The target is ribosomal RNA large subunit methyltransferase H from an unclassified gammaproteobacterium, possibly just one domain of it: MVEICIISVSSRQPDWISDGFTSYATRLKSNYKIQLLDVPILTRSKNMNLETAIEKEGQLVLKKIPNNAFVIALDALGESFDTNQLANNLRSWTEFKKIFFLIGGPDGLSEACLTRADKIWSLSSLTFPHGLVRILVIESLYRAYSINLGHPYHRI

The starting binder was a 78-residue miniprotein: DESPLLLFAKAYEALQNGDEEKIEELLRKIKEKIKNTDLEELEIQREIISYLARKIAENSDNPAAKEIYEELKKIFSQ

A model of the two together, with the target as the first chain:
Amino acid sequence: MVEICIISVSSRQPDWISDGFTSYATRLKSNYKIQLLDVPILTRSKNMNLETAIEKEGQLVLKKIPNNAFVIALDALGESFDTNQLANNLRSWTEFKKIFFLIGGPDGLSEACLTRADKIWSLSSLTFPHGLVRILVIESLYRAYSINLGHPYHRI
Amino acid sequence: DESPLLLFAKAYEALQNGDEEKIEELLRKIKEKIKNTDLEELEIQREIISYLARKIAENSDNPAAKEIYEELKKIFSQ
């Protein structure tokens, strides 16, 4: 079974975010092993500036990625996919058996994470509340999955 | 084209930032989008968008916020 792992640089999320994610994840579990892994947001302080915190967060993310995984980084400057393009991509990505989506913290993903990524994906040119991005990702994957099955969830 | 979930997420962020012009714009987009979205899609998002709509209605003076929350309650009572 293909593994989809979402790694998010994040703080603890309220139950309604966790429940929202689970609502979509349970609908995908017939075809995918779904995992959500959190990496802590490091405190920006006098002893740890912004660039250093982002870099260290990135190293924690990279530690969780197997060498043979296909990696998609979420970044506002990445490539936009319409829903049919995402459905086609999802079919192709399953060749790798392990598909990893990387979500940065409030200040984005490190350069090392972006360099590791096989694809860089933009959900929107706008920023989102931290913690909601995971739901937007899993919803997009469910929509792509529904297209690949011919399920009526998605309409163009 | 933006999904209902995406639009609600943006409106929630605008509320947290106190950006009243952005909230007004997004609430107009949300009203149009929920009218044009199938019930099956809305049902899967139900818990998330209902929570966000309620929080927006509780914390915004824009009357559209309450109208959207009431419209969702009506939709989900079917």

The target's site combined a largely hydrophobic patch (Leu132, Ile135, Leu136), a loop running from Leu123 to Pro129, and a helical stretch from Trp16 to Arg27, with Glu139, Arg143 and Tyr153 at one side. The binder met it with helices 1 and 3. All structures here were modelled, so every effect on binding is a prediction rather than a measurement. Each mutant was built on the template, meaning the best design up to that point.

L52Y replaced a helix 3 leucine that had no steady contact with the target. Placed in the template, it shifted predicted binding unfavorably. The mutant could not be positioned reliably on the target, so contacts offered no explanation, though a larger, more polar ring may have been hard to accommodate.

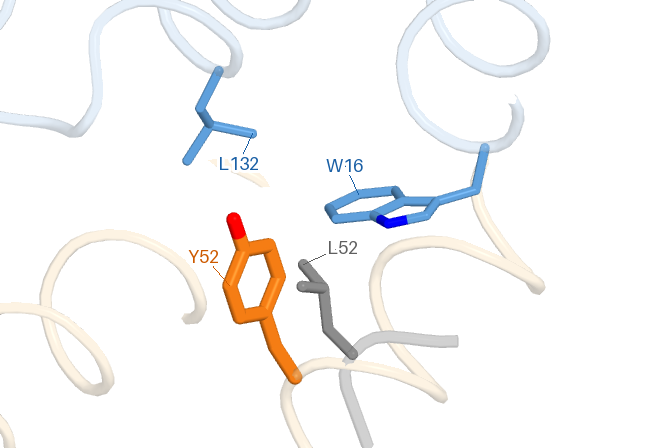
L52Y near the target's Trp16 and Leu132, with the old side chain gray, the new one orange and target residues blue. The close-ups each come from a single predicted structure, whose polar contacts are dashed; the text counts only contacts that most of the models share.

E13R+Y51V changed a helix 1 glutamate that grazed the target's Phe128 and Pro129, and a helix 3 tyrosine that rested on its Trp16. Here the pair raised predicted binding and became the template. Arg13 hydrogen-bonded to the target's Thr127 and lay against Pro129. Val51 stayed on Trp16, joined by the binder's Ile48 and Lys55. The smaller valine may have let helix 3 settle around that ring, but this mutant could not separate the two changes.

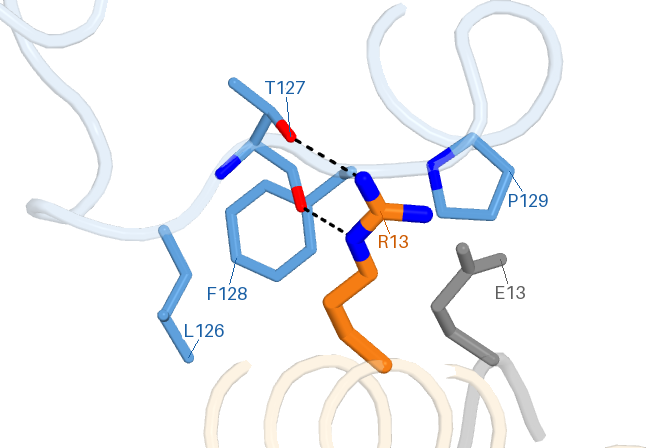
E13R beside the target's Leu126, Thr127, Phe128 and Pro129.

E47K reversed the charge of a helix 3 glutamate that just brushed the target's Asp19. Relative to the template, it seemed to favor complex formation in the model, and it was kept. Lys47 formed a salt bridge with Asp19 and also lay against Trp16, so trading repulsion for attraction was the likely benefit. Elsewhere, the binder's Ser3 gained a hydrogen bond to the target's Glu139 while Gln45 lost one.

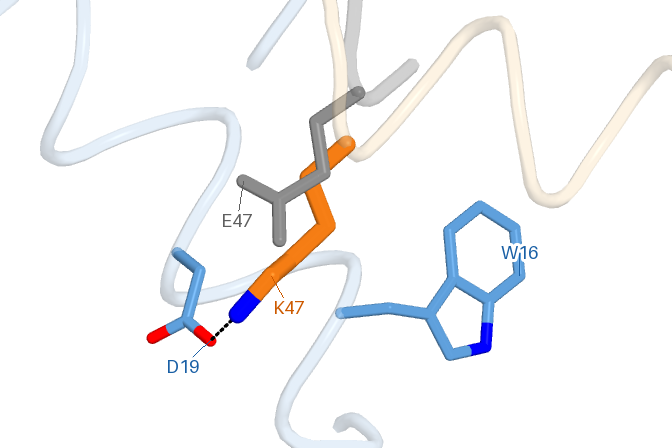
E47K with the target's Trp16 and Asp19.

K47E+I56L changed the lysine paired with the target's Asp19, along with a helix 3 isoleucine that had no steady target contact. In terms of predicted binding, this was a step backward. Glu47 hardly reached Asp19, Leu56 stayed off the target, and the binder's Ser3 lost its hydrogen bond. The missing salt bridge probably contributed, although I56L was never tested alone.

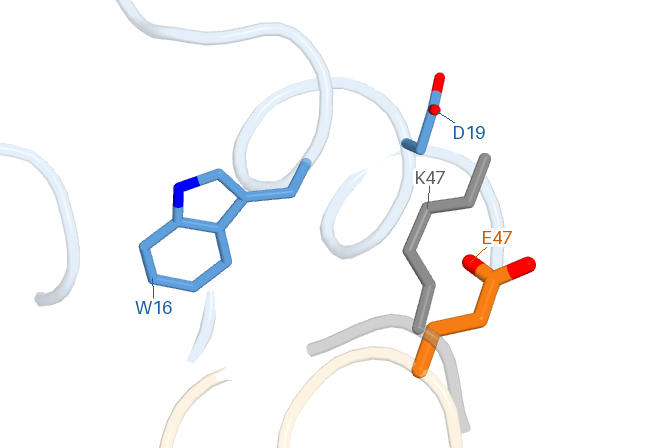
K47E with the target's Trp16 and Asp19.

A9L+K47E enlarged a helix 1 alanine nestled against the target's Phe128 and Leu136, and again swapped the lysine that engaged Asp19. This mutant was predicted to bind much worse. The salt bridge vanished, Leu9 touched Leu132 and Leu136 instead, and the binder's Leu5 and Tyr12 lost Leu136 and Pro129, respectively. The drop exceeded that of K47E+I56L, suggesting that leucine also crowded a tight spot.

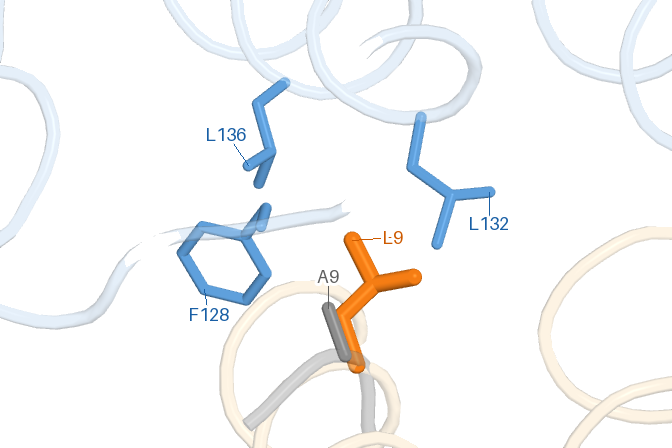
A9L among the target's Phe128, Leu132 and Leu136.

I48W altered a helix 3 isoleucine seated against the target's Trp16, Gly20 and Ile135. In the template, it shifted predicted binding sharply for the worse. Trp48 reached further, to the target's Phe21, Tyr24 and Ile138, and hydrogen-bonded to the Trp16 backbone. However, the binder's Tyr12, Ile44 and Gln45 each lost an interaction. The bulky indole probably won its contacts by displacing its neighbors.

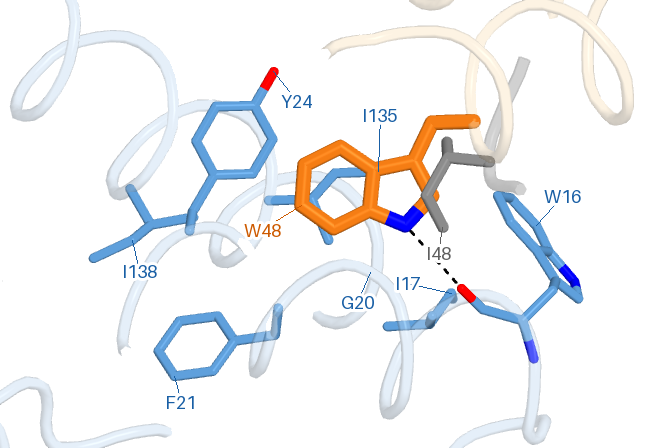
I48W among the target's Trp16, Gly20, Phe21, Tyr24, Ile135 and Ile138.

R13H+Q16N changed the arginine bonded to the target's Thr127 and the binder's own Gln16, which leaned on Pro129. Here predicted binding held about steady, and the template stayed. His13 hydrogen-bonded to the Thr127 backbone, while Asn16 only skimmed Pro129. This edge of the interface appeared to tolerate shorter polar side chains.

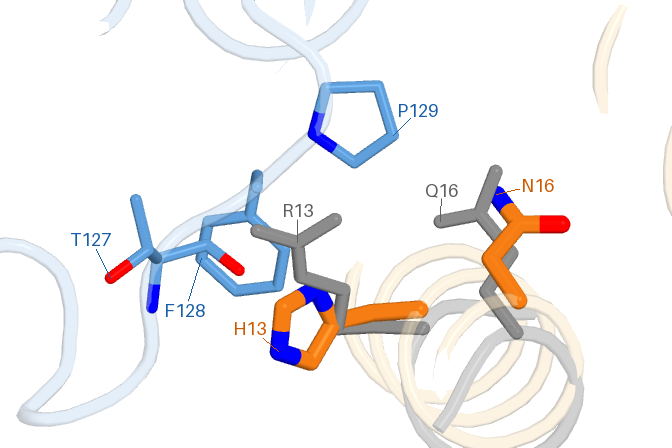
R13H and Q16N by the target's Thr127, Phe128 and Pro129.

Q45R replaced a helix 3 glutamine that lay against the target's Tyr24 and hydrogen-bonded to it. Relative to the template, it seemed to strongly disfavor the modelled complex. Arg45 made a salt bridge with the target's Glu139, but gave up the Tyr24 hydrogen bond and sat close to the positive Arg143. The binder's Leu5 also came away from Ile135. The new ion pair apparently could not pay for the repulsion and disturbed packing.

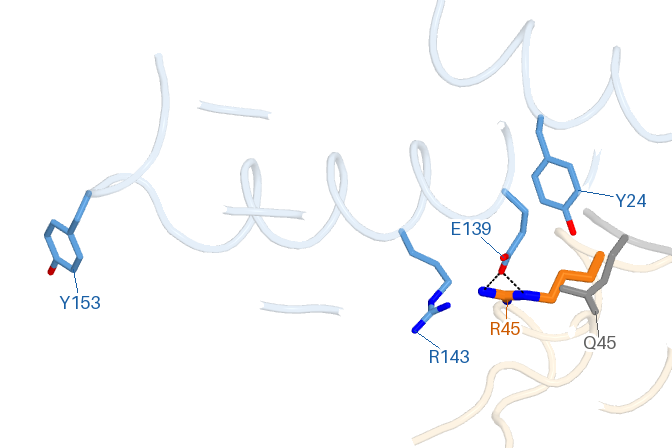
Q45R near the target's Tyr24, Glu139, Arg143 and Tyr153.

L6F changed a helix 1 leucine in contact with the target's Phe128 and Leu136. For predicted binding it was an improvement, and it became the template. Phe6 kept both partners and added Leu123, so the ring likely filled hydrophobic space that leucine had left open. The binder's Lys10 also picked up a hydrogen bond to the target's Ser124, and Leu52 met Leu132.

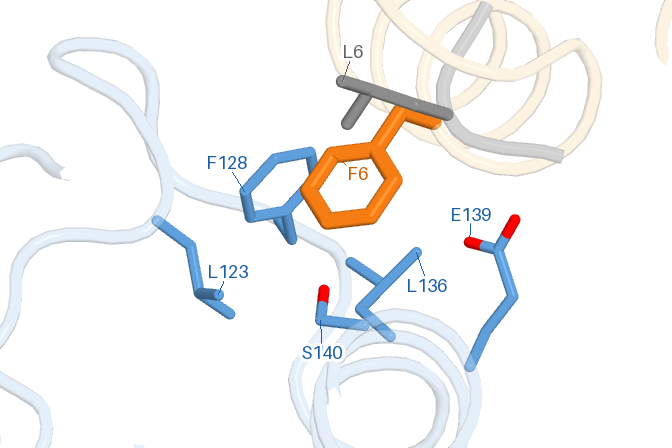
L6F with the target's Leu123, Phe128 and Leu136.

F6L+N36L swapped the ring spanning the target's Leu123, Phe128 and Leu136, plus a helix 2 asparagine with no steady target contact. This mutant was predicted to bind far worse. Leu6 fell short of Leu123, the binder's Lys10 lost Ser124, and Leu36 made no lasting contact. Undoing L6F plausibly cost something, but N36L may have added to the loss.

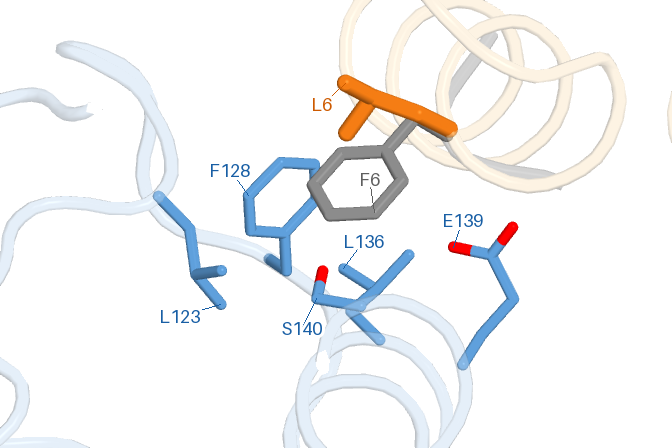
F6L with the target's Leu123, Phe128 and Leu136.

A9K put lysine in place of the alanine facing the target's Phe128 and Leu136. In the template, it moved predicted binding steeply downward. No dependable bound arrangement emerged. As with leucine, size was a likely problem, here compounded by a charge in greasy surroundings.

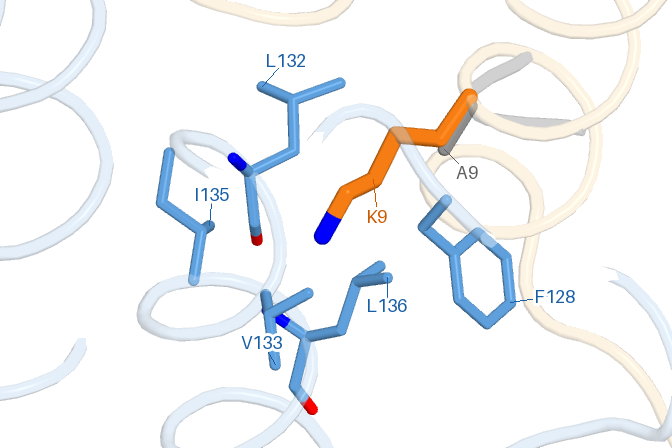
A9K laid onto the template's pose, near the target's Phe128, Leu132, Ile135 and Leu136.

L5A shortened a helix 1 leucine lying across the target's Ile135, Leu136 and Glu139. Here the change greatly lowered predicted binding. Ala5 only grazed Leu136, and the binder's Glu41 and Ile44 both lost their packing against Tyr153. Leu5 thus looked like an anchor that also helped seat helix 3.

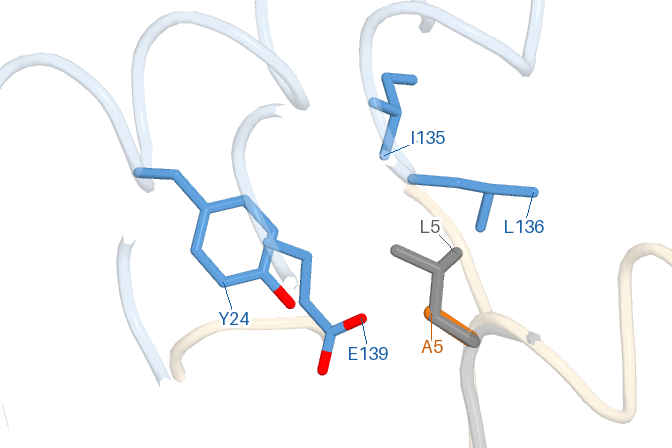
L5A near the target's Ile135, Leu136 and Glu139.

F6M exchanged the phenylalanine touching the target's Leu123, Phe128 and Leu136 for a flexible chain. Relative to the template, it seemed to disfavor the predicted complex. Met6 retained Phe128 and Leu136 but missed Leu123, just as leucine had. Hydrophobicity alone apparently did not substitute for the ring's breadth.

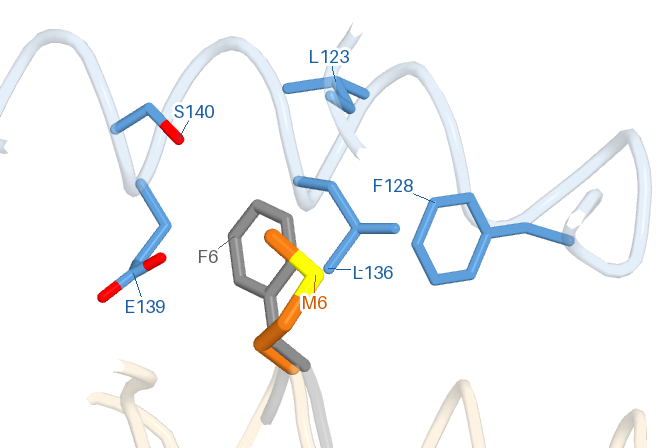
F6M with the target's Leu123, Phe128 and Leu136.

F6V+E41R changed that same ring and a helix 3 glutamate that formed a salt bridge with the target's Arg143, touched Tyr153 and sat near Glu139. In predicted binding, this was a large step backward. Val6 scarcely reached Phe128 or Leu136. Arg41 lost the salt bridge, instead hydrogen-bonding to the target's Pro152 backbone and touching Ile156. Either change could have hurt, and their shares remained unknown.

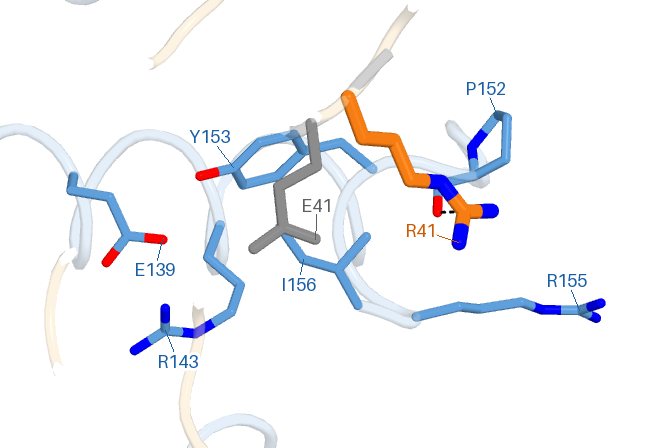
E41R near the target's Glu139, Arg143, Pro152, Tyr153 and Ile156.

R13A trimmed the arginine that hydrogen-bonded to the target's Thr127 and lay along Phe128 and Pro129. This mutant was predicted to bind about as well, and the template was retained. Ala13 touched only Phe128, while the binder's Phe6 lost Phe128 and Lys10 lost Ser124. Arginine therefore seemed dispensable, hinting that the earlier gain from E13R+Y51V came from Val51 or from removing the glutamate.

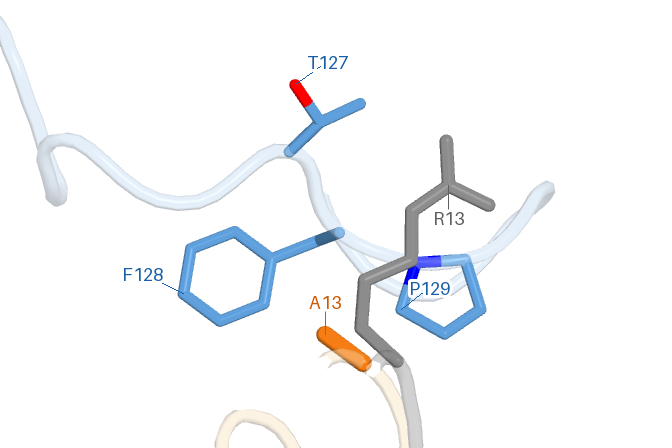
R13A by the target's Thr127, Phe128 and Pro129.

Q16Y replaced the binder glutamine that by now only brushed the target's Pro129. Placed in the template, it shifted predicted binding unfavorably. Tyr16 found no steady partner, and the binder's Lys10 lost contact with the target's Ser124 and Leu126. The contacts did not make the cause clear, since R13A had lost the same Ser124 bond without evident cost.

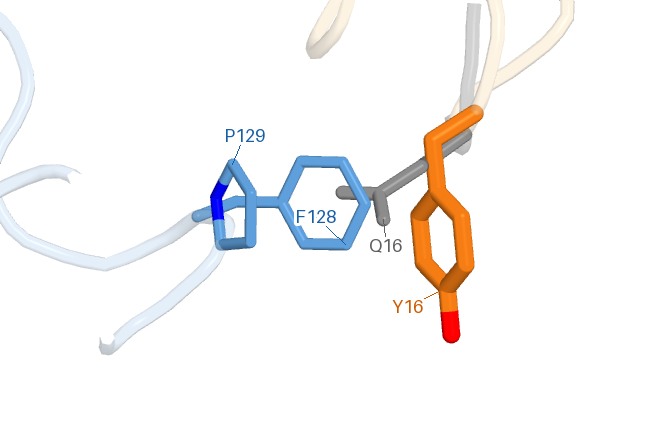
Q16Y near the target's Phe128 and Pro129.

The best design overall carried L6F+E13R+E47K+Y51V. It had a confidently modelled interface and was predicted to bind far better than the start: DESPLFLFAKAYRALQNGDEEKIEELLRKIKEKIKNTDLEELEIQRKIISVLARKIAENSDNPAAKEIYEELKKIFSQ

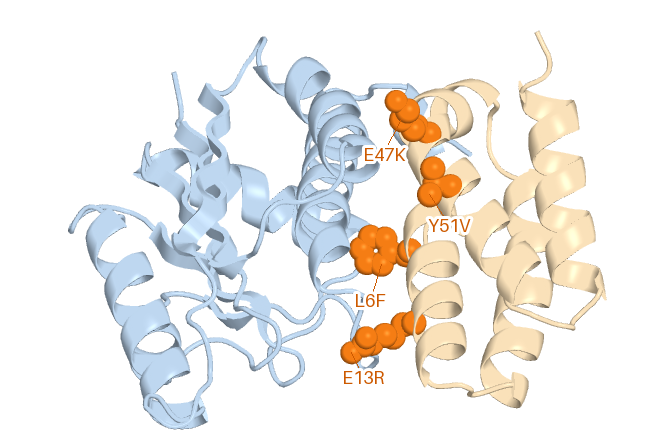
The final complex, with the target pale blue, the binder pale orange and the side chains that differ from the start as orange spheres.

For this target, the predictions favor a closely fitted hydrophobic center. On binder helix 1, that means leucine at 5 against the target's Ile135 and Leu136, phenylalanine at 6 reaching Leu123, and a small alanine at 9. On helix 3, they favor isoleucine at 48 and leucine at 52 around the target's Trp16, with valine at 51 less firmly supported. Among the binder's polar residues, they favor Lys47 opposite Asp19, a neutral Gln45 bonded to Tyr24 and, tentatively, Glu41 paired with Arg143. Position 13 can be arginine, histidine or alanine.

The predictions argue against shrinking binder positions 5 or 6, adding bulk at 9, 16, 48 or 52, and placing like charges beside the target's Asp19 or Arg143. An extra contact or salt bridge is not expected to help if it unsettles the packing around it.